A cysteine is the landmark of this binding site on a c-type cytochrome from Campylobacter sputorum. It is the second cysteine of a CXXCH motif, through which such proteins attach their heme. Nearby lie small polar residues and a greasy patch bordered by lysines and glutamates.

The target sequence, possibly one domain of the protein: MKKFFICLILSIISLSATQTDQSEQDAKKIYKTCANCHGINGDSPALGKSAVINLMNEEQISRALNGYLDGSYGGELKIVMKIEAQKLTKEEMQNVAKYIQTLKK

The starting design, a 66-residue minibinder: MTAEELKKLSDEELIKLYLEYRDKVAGDPKVMQGVQEANPSSGNEPAYQFAAIILEFAEREKKANQ

A model of the two together, with the target as the first chain:
């Protein structure tokens, strides 16, 4: 009986590590369409006028994405960014905002 | 489609075209090159066609702000 508890504890640790990697891989797939305009490293302002998103922190990115949905945020190409934000769930917005932080150099 | 043909599309038609190309060209570096150059050199190249769509959206928004 006690030996089974030790195995269960080890399994829980492995599962947590796998879950973290999966969220990053999912965000990376989402970012491929963002890279069309923002660049592979998030360092390209689309048409020279959008924010450089790899300079934004996670909370700023999440607020901007939600702001595109309700019209409280936007500059040039805000209709395009609204289209992109509409395709994301709240969880996906958080995951991609976190992924963009890994693109800083 | 040419830049002149894109200008004739309604906003709804342009959005549909955007969504059609968006997933086809994900991760293609030629999209960024086409957007930066404002000169799609190949009418059949999906990445340059997508760049032309982006530039038309930008032009429409710029005119709305004038």
């Amino acid at each position: 009986m006690k030996k089974f508890f030790i195995c269960l504890i080890l399994s829980i640790i492995s599962l947590s590590a796998t879950q973290t990697d999966q969220s990053e891989q999912d965000a990376k797939k989402i970012y491929k369409t963002c890279a069309n305009c923002h660049g592979i490293n998030g360092d390209s302002p689309a048409l020279g006028k959008s924010a450089v998103i790899n300079l934004m922190n996670e909370e700023q990115i999440s607020r901007a994405l939600n702001g595109y949905l309700d019209g409280s945020y936007g500059g040039e190409l805000k209709i395009v960014m609204k289209i992109e934000a509409q395709k994301l769930t709240k969880e996906e917005m958080q995951n991609v905002a976190k992924y963009i932080q890994t693109l800083k150099k | 489609m040419t830049a002149e043909e894109l200008k004739k599309l309604s906003d709804e038609e342009l959005i549909k075209l955007y969504l059609e190309y968006r997933d086809k060209v994900a991760g293609d570096p030629k999209v960024m090159q086409g957007v930066q150059e404002a000169n799609p050199s190949s009418g059949n190249e999906p990445a340059y066609q997508f760049a032309a769509i982006i530039l038309e959206f930008a032009e429409r928004e710029k005119k709305a702000n004038q």

Nothing here is measured in a lab: the structures are computed, and each effect is judged from the predicted interface.

At the start, the binder's second helix sets Ile15, Tyr18 and Arg22 along the target stretch from Val80 to Lys87. Its third helix brings Met32 to the target's Asn36 and that cysteine, Cys37. From its fourth, Ile54, Phe57 and Glu61 reach the target stretch from Leu77 to Val80. Every round mutates the binder and compares the result with the parent sequence, meaning the best design so far.

## Round 1: Position 26

The predicted effect of Ala26→Phe on binding, judged against the parent sequence, is an improvement. Alanine, on the second helix, rests against the target's Lys32 and Thr33, whereas phenylalanine covers Thr33, Asn36 and Cys37, probably burying more surface. Elsewhere, binder Glu61 gains a salt bridge to target Lys78, while binder Arg22 lets go of target Thr33. Phe26 is carried forward.

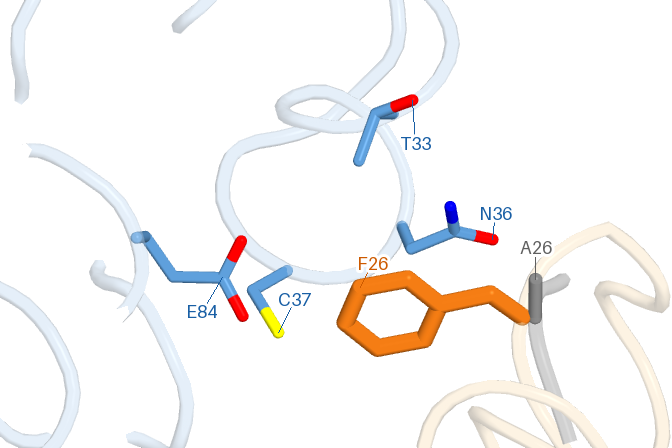
Ala26→Phe, with the old side chain in gray, the new one in orange, and target Thr33, Asn36, Cys37 and Glu84 in blue. In every panel, a dashed line is a polar contact in that particular model; the text follows the consensus of the predictions, so the two can differ.

## Round 2: Positions 18 and 57

Under Tyr18→Trp + Phe57→Ile, predicted affinity moves sharply downward, and the binder can no longer be placed reliably. Tyr18 normally lies on target Val80 and Ile83 and hydrogen-bonds to Glu84, while binder Phe57 covers target Ile79 and Val80. Tryptophan lacks the hydroxyl and isoleucine the broad ring, so either could be responsible.

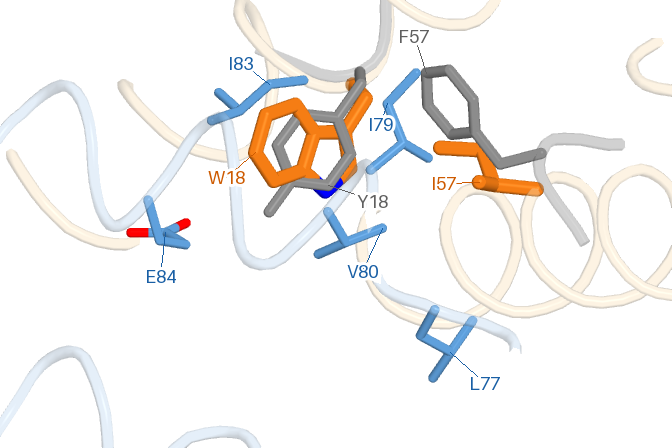
Tyr18→Trp + Phe57→Ile beside target Ile79, Val80, Ile83 and Glu84.

## Round 3: Positions 22, 26 and 57

Arg22→Trp + Phe26→Tyr + Phe57→Ile leaves the design a much weaker binder in prediction, with no trustworthy bound structure. Tryptophan cannot reproduce the arginine's salt bridge to target Glu84, and tyrosine adds a hydroxyl to the ring beside target Cys37. Ile57 is shared with the previous round, which makes it a suspect.

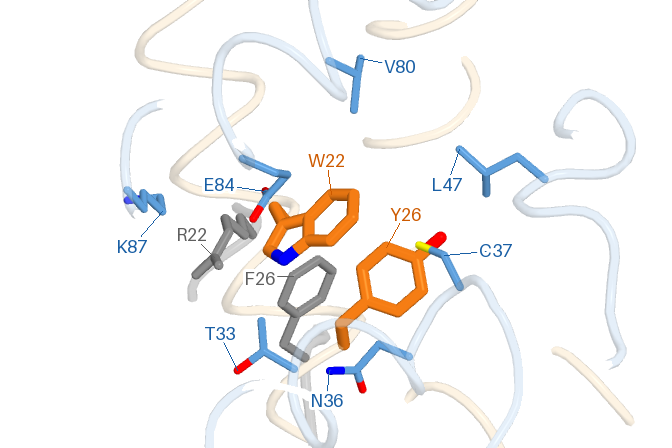
Arg22→Trp + Phe26→Tyr with target Thr33, Asn36, Cys37, Glu84 and Lys87.

## Round 4: Positions 15, 57 and 58

Adding Ile15→Arg + Phe57→Thr + Ala58→Phe is expected to make binding far weaker. No convincing complex emerges, so only the old contacts offer clues. Hydrophobic partners for the target's Ile83, Ile79 and Val80 become charged or polar, and a bulky ring replaces a methyl that grazes target Glu76 and Leu77. Any of these could hurt.

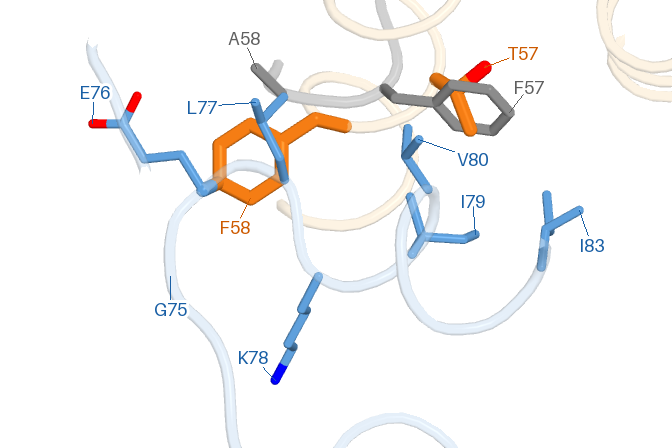
Phe57→Thr + Ala58→Phe along the target stretch from Gly75 to Val80.

## Round 5: Positions 26 and 57

The computed effect of Phe26→Thr + Phe57→Thr is a large reduction in binding, and the docking becomes uncertain. The binder gives up both the ring on target Thr33, Asn36 and Cys37 and the ring on target Ile79 and Val80. Threonine is small, polar and a poor helix former, so it presumably makes a weak substitute at one or both sites.

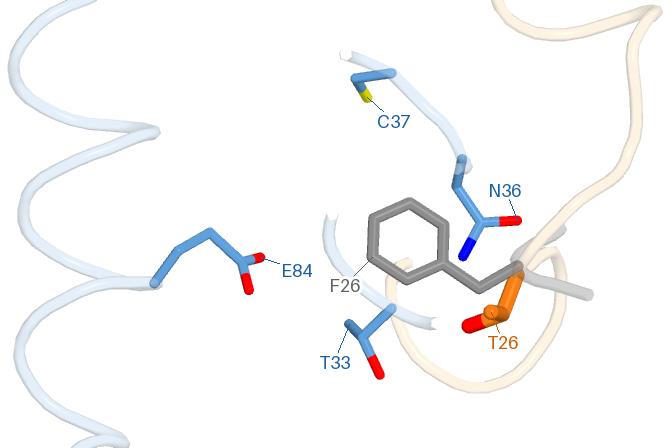
Phe26→Thr with target Thr33, Asn36, Cys37 and Glu84.

## Round 6: Position 22

With Arg22→Met, modelled affinity moves downward. Arginine forms a salt bridge with target Glu84, though it also sits near the target's positive Lys87. Methionine leaves both for target Asn36, and binder Gly27 and Met32 lose their hold on that asparagine. The salt bridge appears to be worth more than relief from the neighboring like charge.

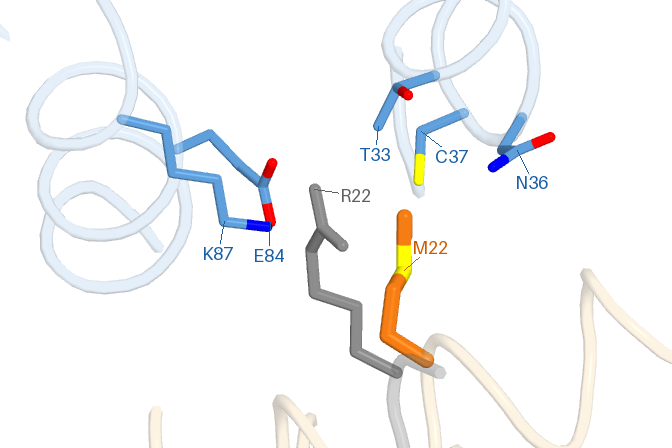
Arg22→Met amid target Thr33, Asn36, Glu84 and Lys87.

## Round 7: Position 62

Lys62→Ala leaves a weaker predicted binder. The lysine only brushes target Glu76, and alanine has no lasting contact. Across the interface, binder Phe26 parts from target Thr33 and binder Met32 from target Asn36. Losing a longer-range attraction to the glutamate may matter, since opposite charges need not touch to interact.

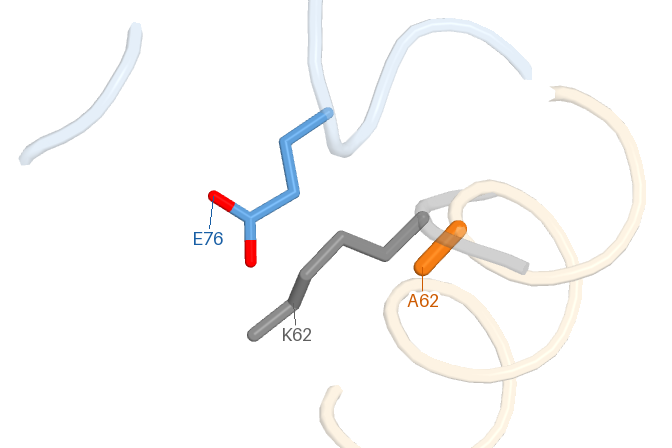
Lys62→Ala with target Glu76.

## Round 8: Positions 15, 19 and 26

Introducing Ile15→Val + Leu19→Phe + Phe26→Tyr is predicted to weaken binding. Valine keeps the contact with target Ile83, and the new phenylalanine settles against target Ile83 and Lys87, which leucine hardly reaches. Tyrosine, however, leaves target Asn36 and Cys37 and lies on Lys32 and Thr33, as the original alanine does. Its hydroxyl may fit poorly near the cysteine, though the mutations are not tested separately.

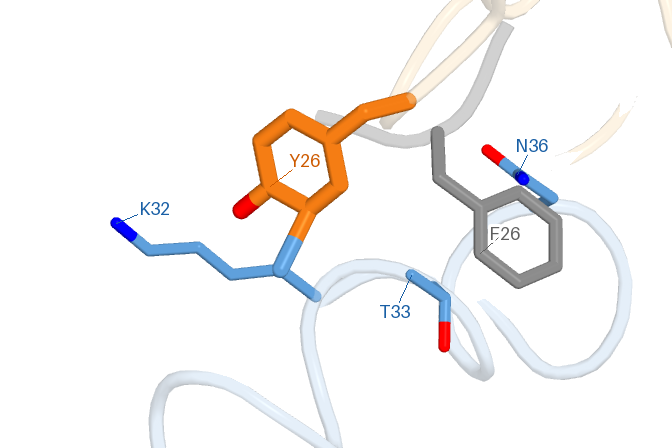
Phe26→Tyr beside target Lys32, Thr33 and Asn36.

## Round 9: Position 57

Judged against the parent sequence, the predicted effect of Phe57→Ile alone is a large reduction in binding. Without the ring on target Ile79 and Val80, the binder finds no dependable placement. Isoleucine is hydrophobic too, so the patch seems to need phenylalanine's reach or flat face. This mutation could by itself account for rounds 2 and 3, leaving the effects of its companions there unknown.

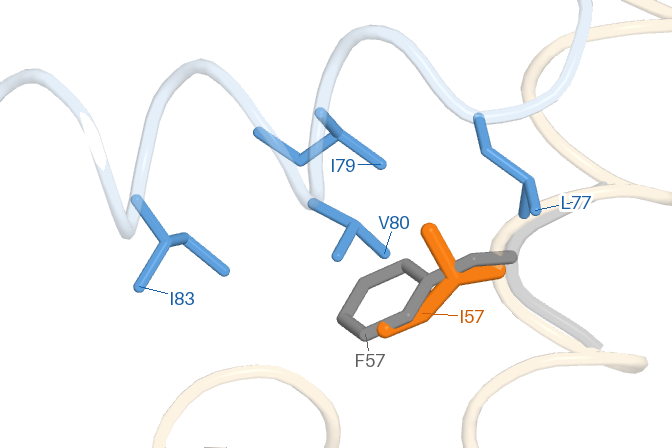
Phe57→Ile with target Leu77, Ile79, Val80 and Ile83.

## Round 10: Positions 19 and 54

Under Leu19→Phe + Ile54→Val, computed affinity falls steeply and the bound arrangement is unresolved. Binder Ile54 normally nestles against target Leu47 and Leu77, and valine is one carbon shorter. Because the binder still docks with Phe19 in round 8, the shortening is the likelier cause, although that remains an inference.

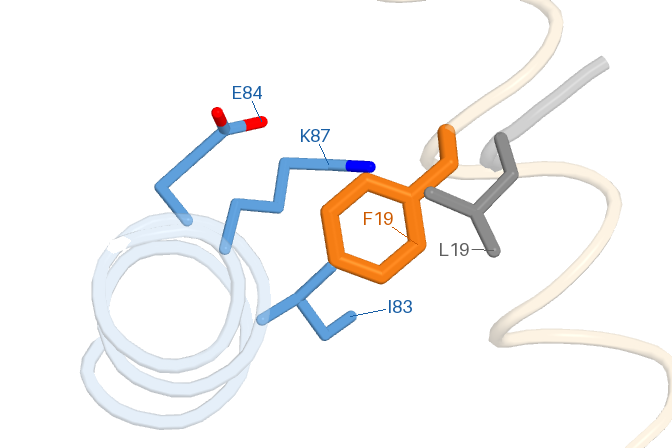
Leu19→Phe near target Ile83, Glu84 and Lys87.

## Round 11: Position 58

Ala58→Val leaves the design a far weaker binder in the model. Where alanine skims target Glu76 and Leu77, valine presses on Leu77 and the whole binder shifts. Its second helix loses contacts with target Thr33 and Lys87 and a backbone hydrogen bond to target Asn36. The branched side chain seems to act as a wedge, gaining local contact at the expense of the wider fit.

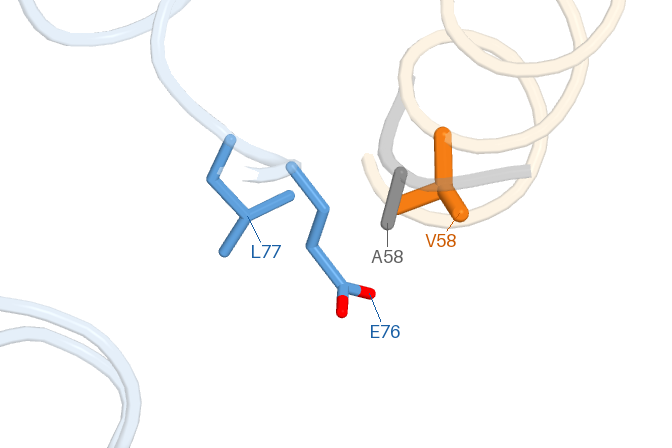
Ala58→Val beside target Glu76 and Leu77.

## Round 12: Position 58 again

Adding Ala58→Asn is expected to make binding weaker. Asparagine also leans on target Leu77, and binder Glu61 gains a hydrogen bond to that residue's backbone, but the same second-helix contacts disappear. With polar and greasy replacements both losing, size looks like the shared problem.

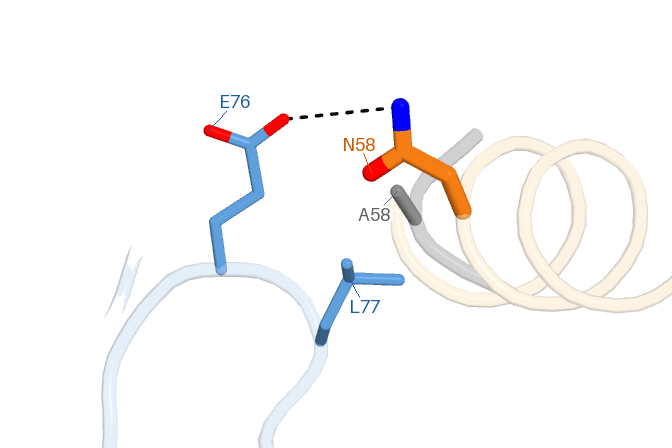
Ala58→Asn beside target Glu76 and Leu77.

## Round 13: Positions 17 and 62

The modelled effect of Leu17→Ala + Lys62→Arg on binding is an improvement. The contacts do not explain it: binder position 17 has no stable partner before or after, and arginine does not firm up lysine's glancing touch on target Glu76. Unlike alanine in round 7, arginine keeps the positive charge, but neither mutation can be credited alone. Both join the parent sequence.

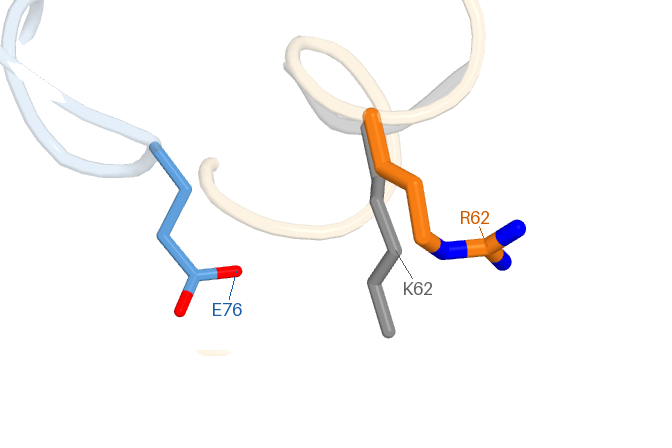
Lys62→Arg with target Glu76.

## Round 14: Positions 32, 35 and 54

Under Met32→Leu + Val35→Ile + Ile54→Thr, predicted affinity drops a long way, and no reliable complex forms. The first two mutations are conservative swaps near target Asn36 and Leu47. The third puts a hydroxyl where isoleucine now meets target Leu47, Leu77 and Val80. That polar intrusion is the most plausible cause, and fits the suspicion raised in round 10.

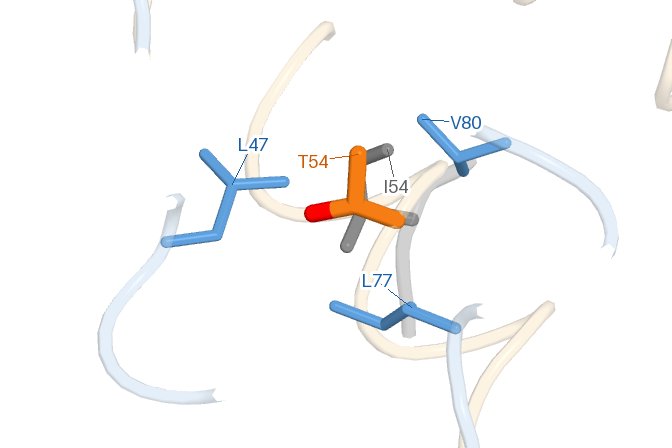
Ile54→Thr among target Leu47, Leu77 and Val80.

## Round 15: Positions 44 and 63

Asn44→Glu + Lys63→Arg leaves an about equally good binder, by prediction. Position 44 lies in a binder loop and 63 on the fourth helix, and neither engages the target consistently before or after, which probably explains the indifference. The parent sequence stays as it is.

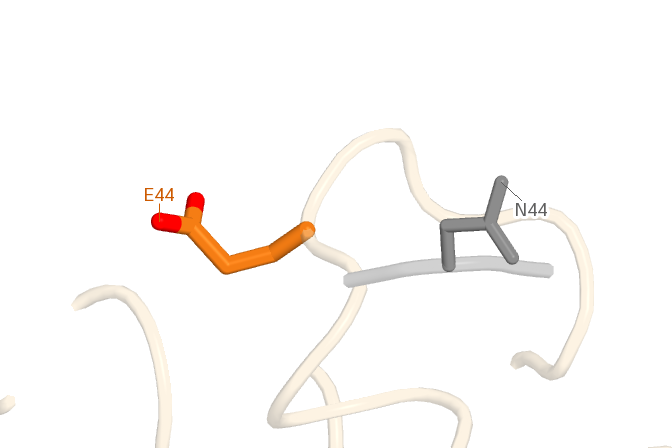
Asn44→Glu, with no target residue near enough to draw.

## Round 16: Positions 18 and 61

Introducing Tyr18→Arg + Glu61→Asn is predicted to make binding much weaker, with the binder's position left in doubt. Arginine might pair with target Glu84, but it lacks the ring that covers target Val80 and Ile83. Neutral asparagine cannot keep the glutamate's salt bridge to target Lys78. The costs of the two cannot be separated.

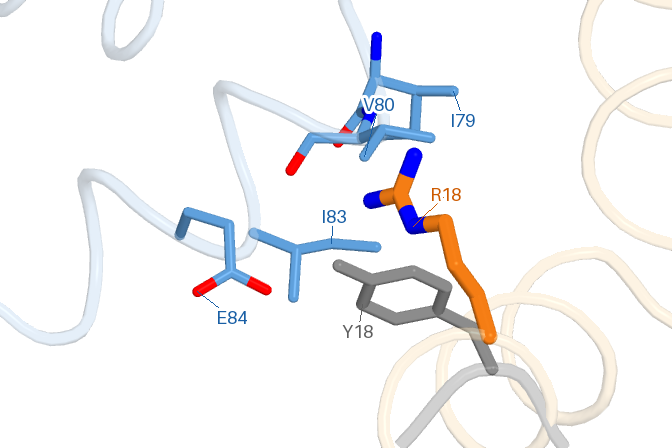
Tyr18→Arg with target Ile79, Val80, Ile83 and Glu84.

## Round 17: Positions 32, 35 and 41

Against the parent sequence, the computed effect of Met32→Leu + Val35→Phe + Ser41→Pro is an improvement in binding. Leucine preserves methionine's contact with target Asn36. Valine scarcely reaches target Leu47, while phenylalanine rests on target Cys37. Proline sits in a loop without a lasting target contact and may stiffen it.

Hydrogen bonds from binder Gly27 to target Asn36 and from binder Gln36 to the backbone of target Cys37 are lost. The new ring plausibly outweighs them, though its share is not isolated. All three mutations are kept.

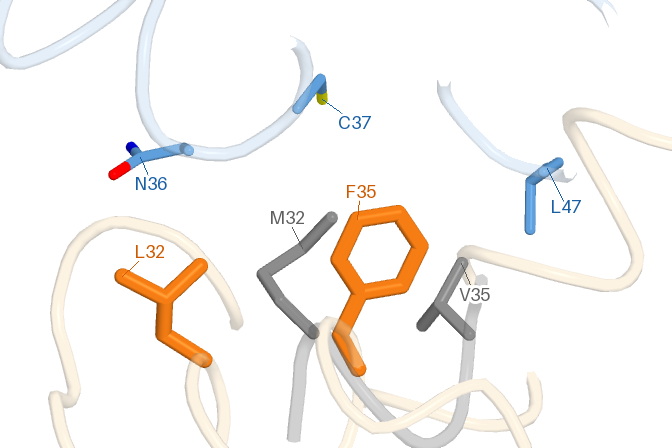
Met32→Leu + Val35→Phe with target Asn36, Cys37 and Leu47.

## What this target wants

The best design comes from round 17 and is predicted to bind far better than the start. It carries Leu17→Ala + Ala26→Phe + Met32→Leu + Val35→Phe + Ser41→Pro + Lys62→Arg.

Its sequence: MTAEELKKLSDEELIKAYLEYRDKVFGDPKVLQGFQEANPPSGNEPAYQFAAIILEFAERERKANQ

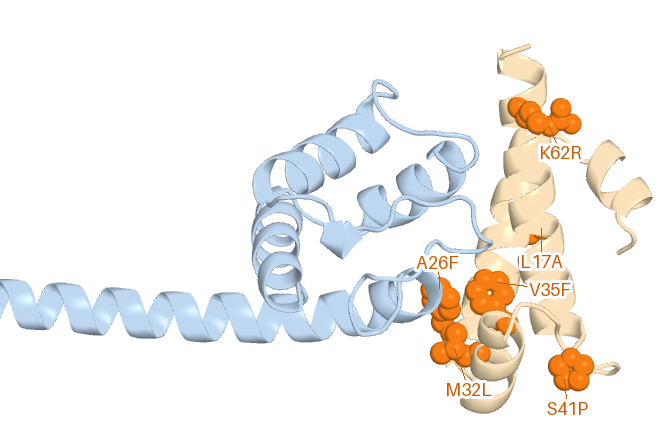
The final complex, with the target in pale blue, the binder in pale orange, and side chains that differ from the start as orange spheres.

Around the target's Thr33, Asn36 and Cys37, the predictions favor nonpolar cover. Binder Phe26 has the clearest support and ends up on target Thr33 and Asn36. Binder Leu32 and Phe35, supported only as part of a group, complete the cover.

On the target's greasy patch, they favor binder Phe57 over target Ile79 and Val80. Combined mutations also suggest keeping binder Ile54 among the target's leucines, and binder Tyr18, which offers a ring to target Val80 and Ile83 and a hydrogen bond to Glu84. At the edges, they favor complementary charge: binder Arg22 for target Glu84, probably binder Glu61 for target Lys78, and perhaps a positive residue at binder position 62.

The binder changes to avoid, by these predictions, are removing the ring at 57, enlarging Ala58, neutralizing 22 or 62 and, less certainly, shortening Ile54 or making it polar.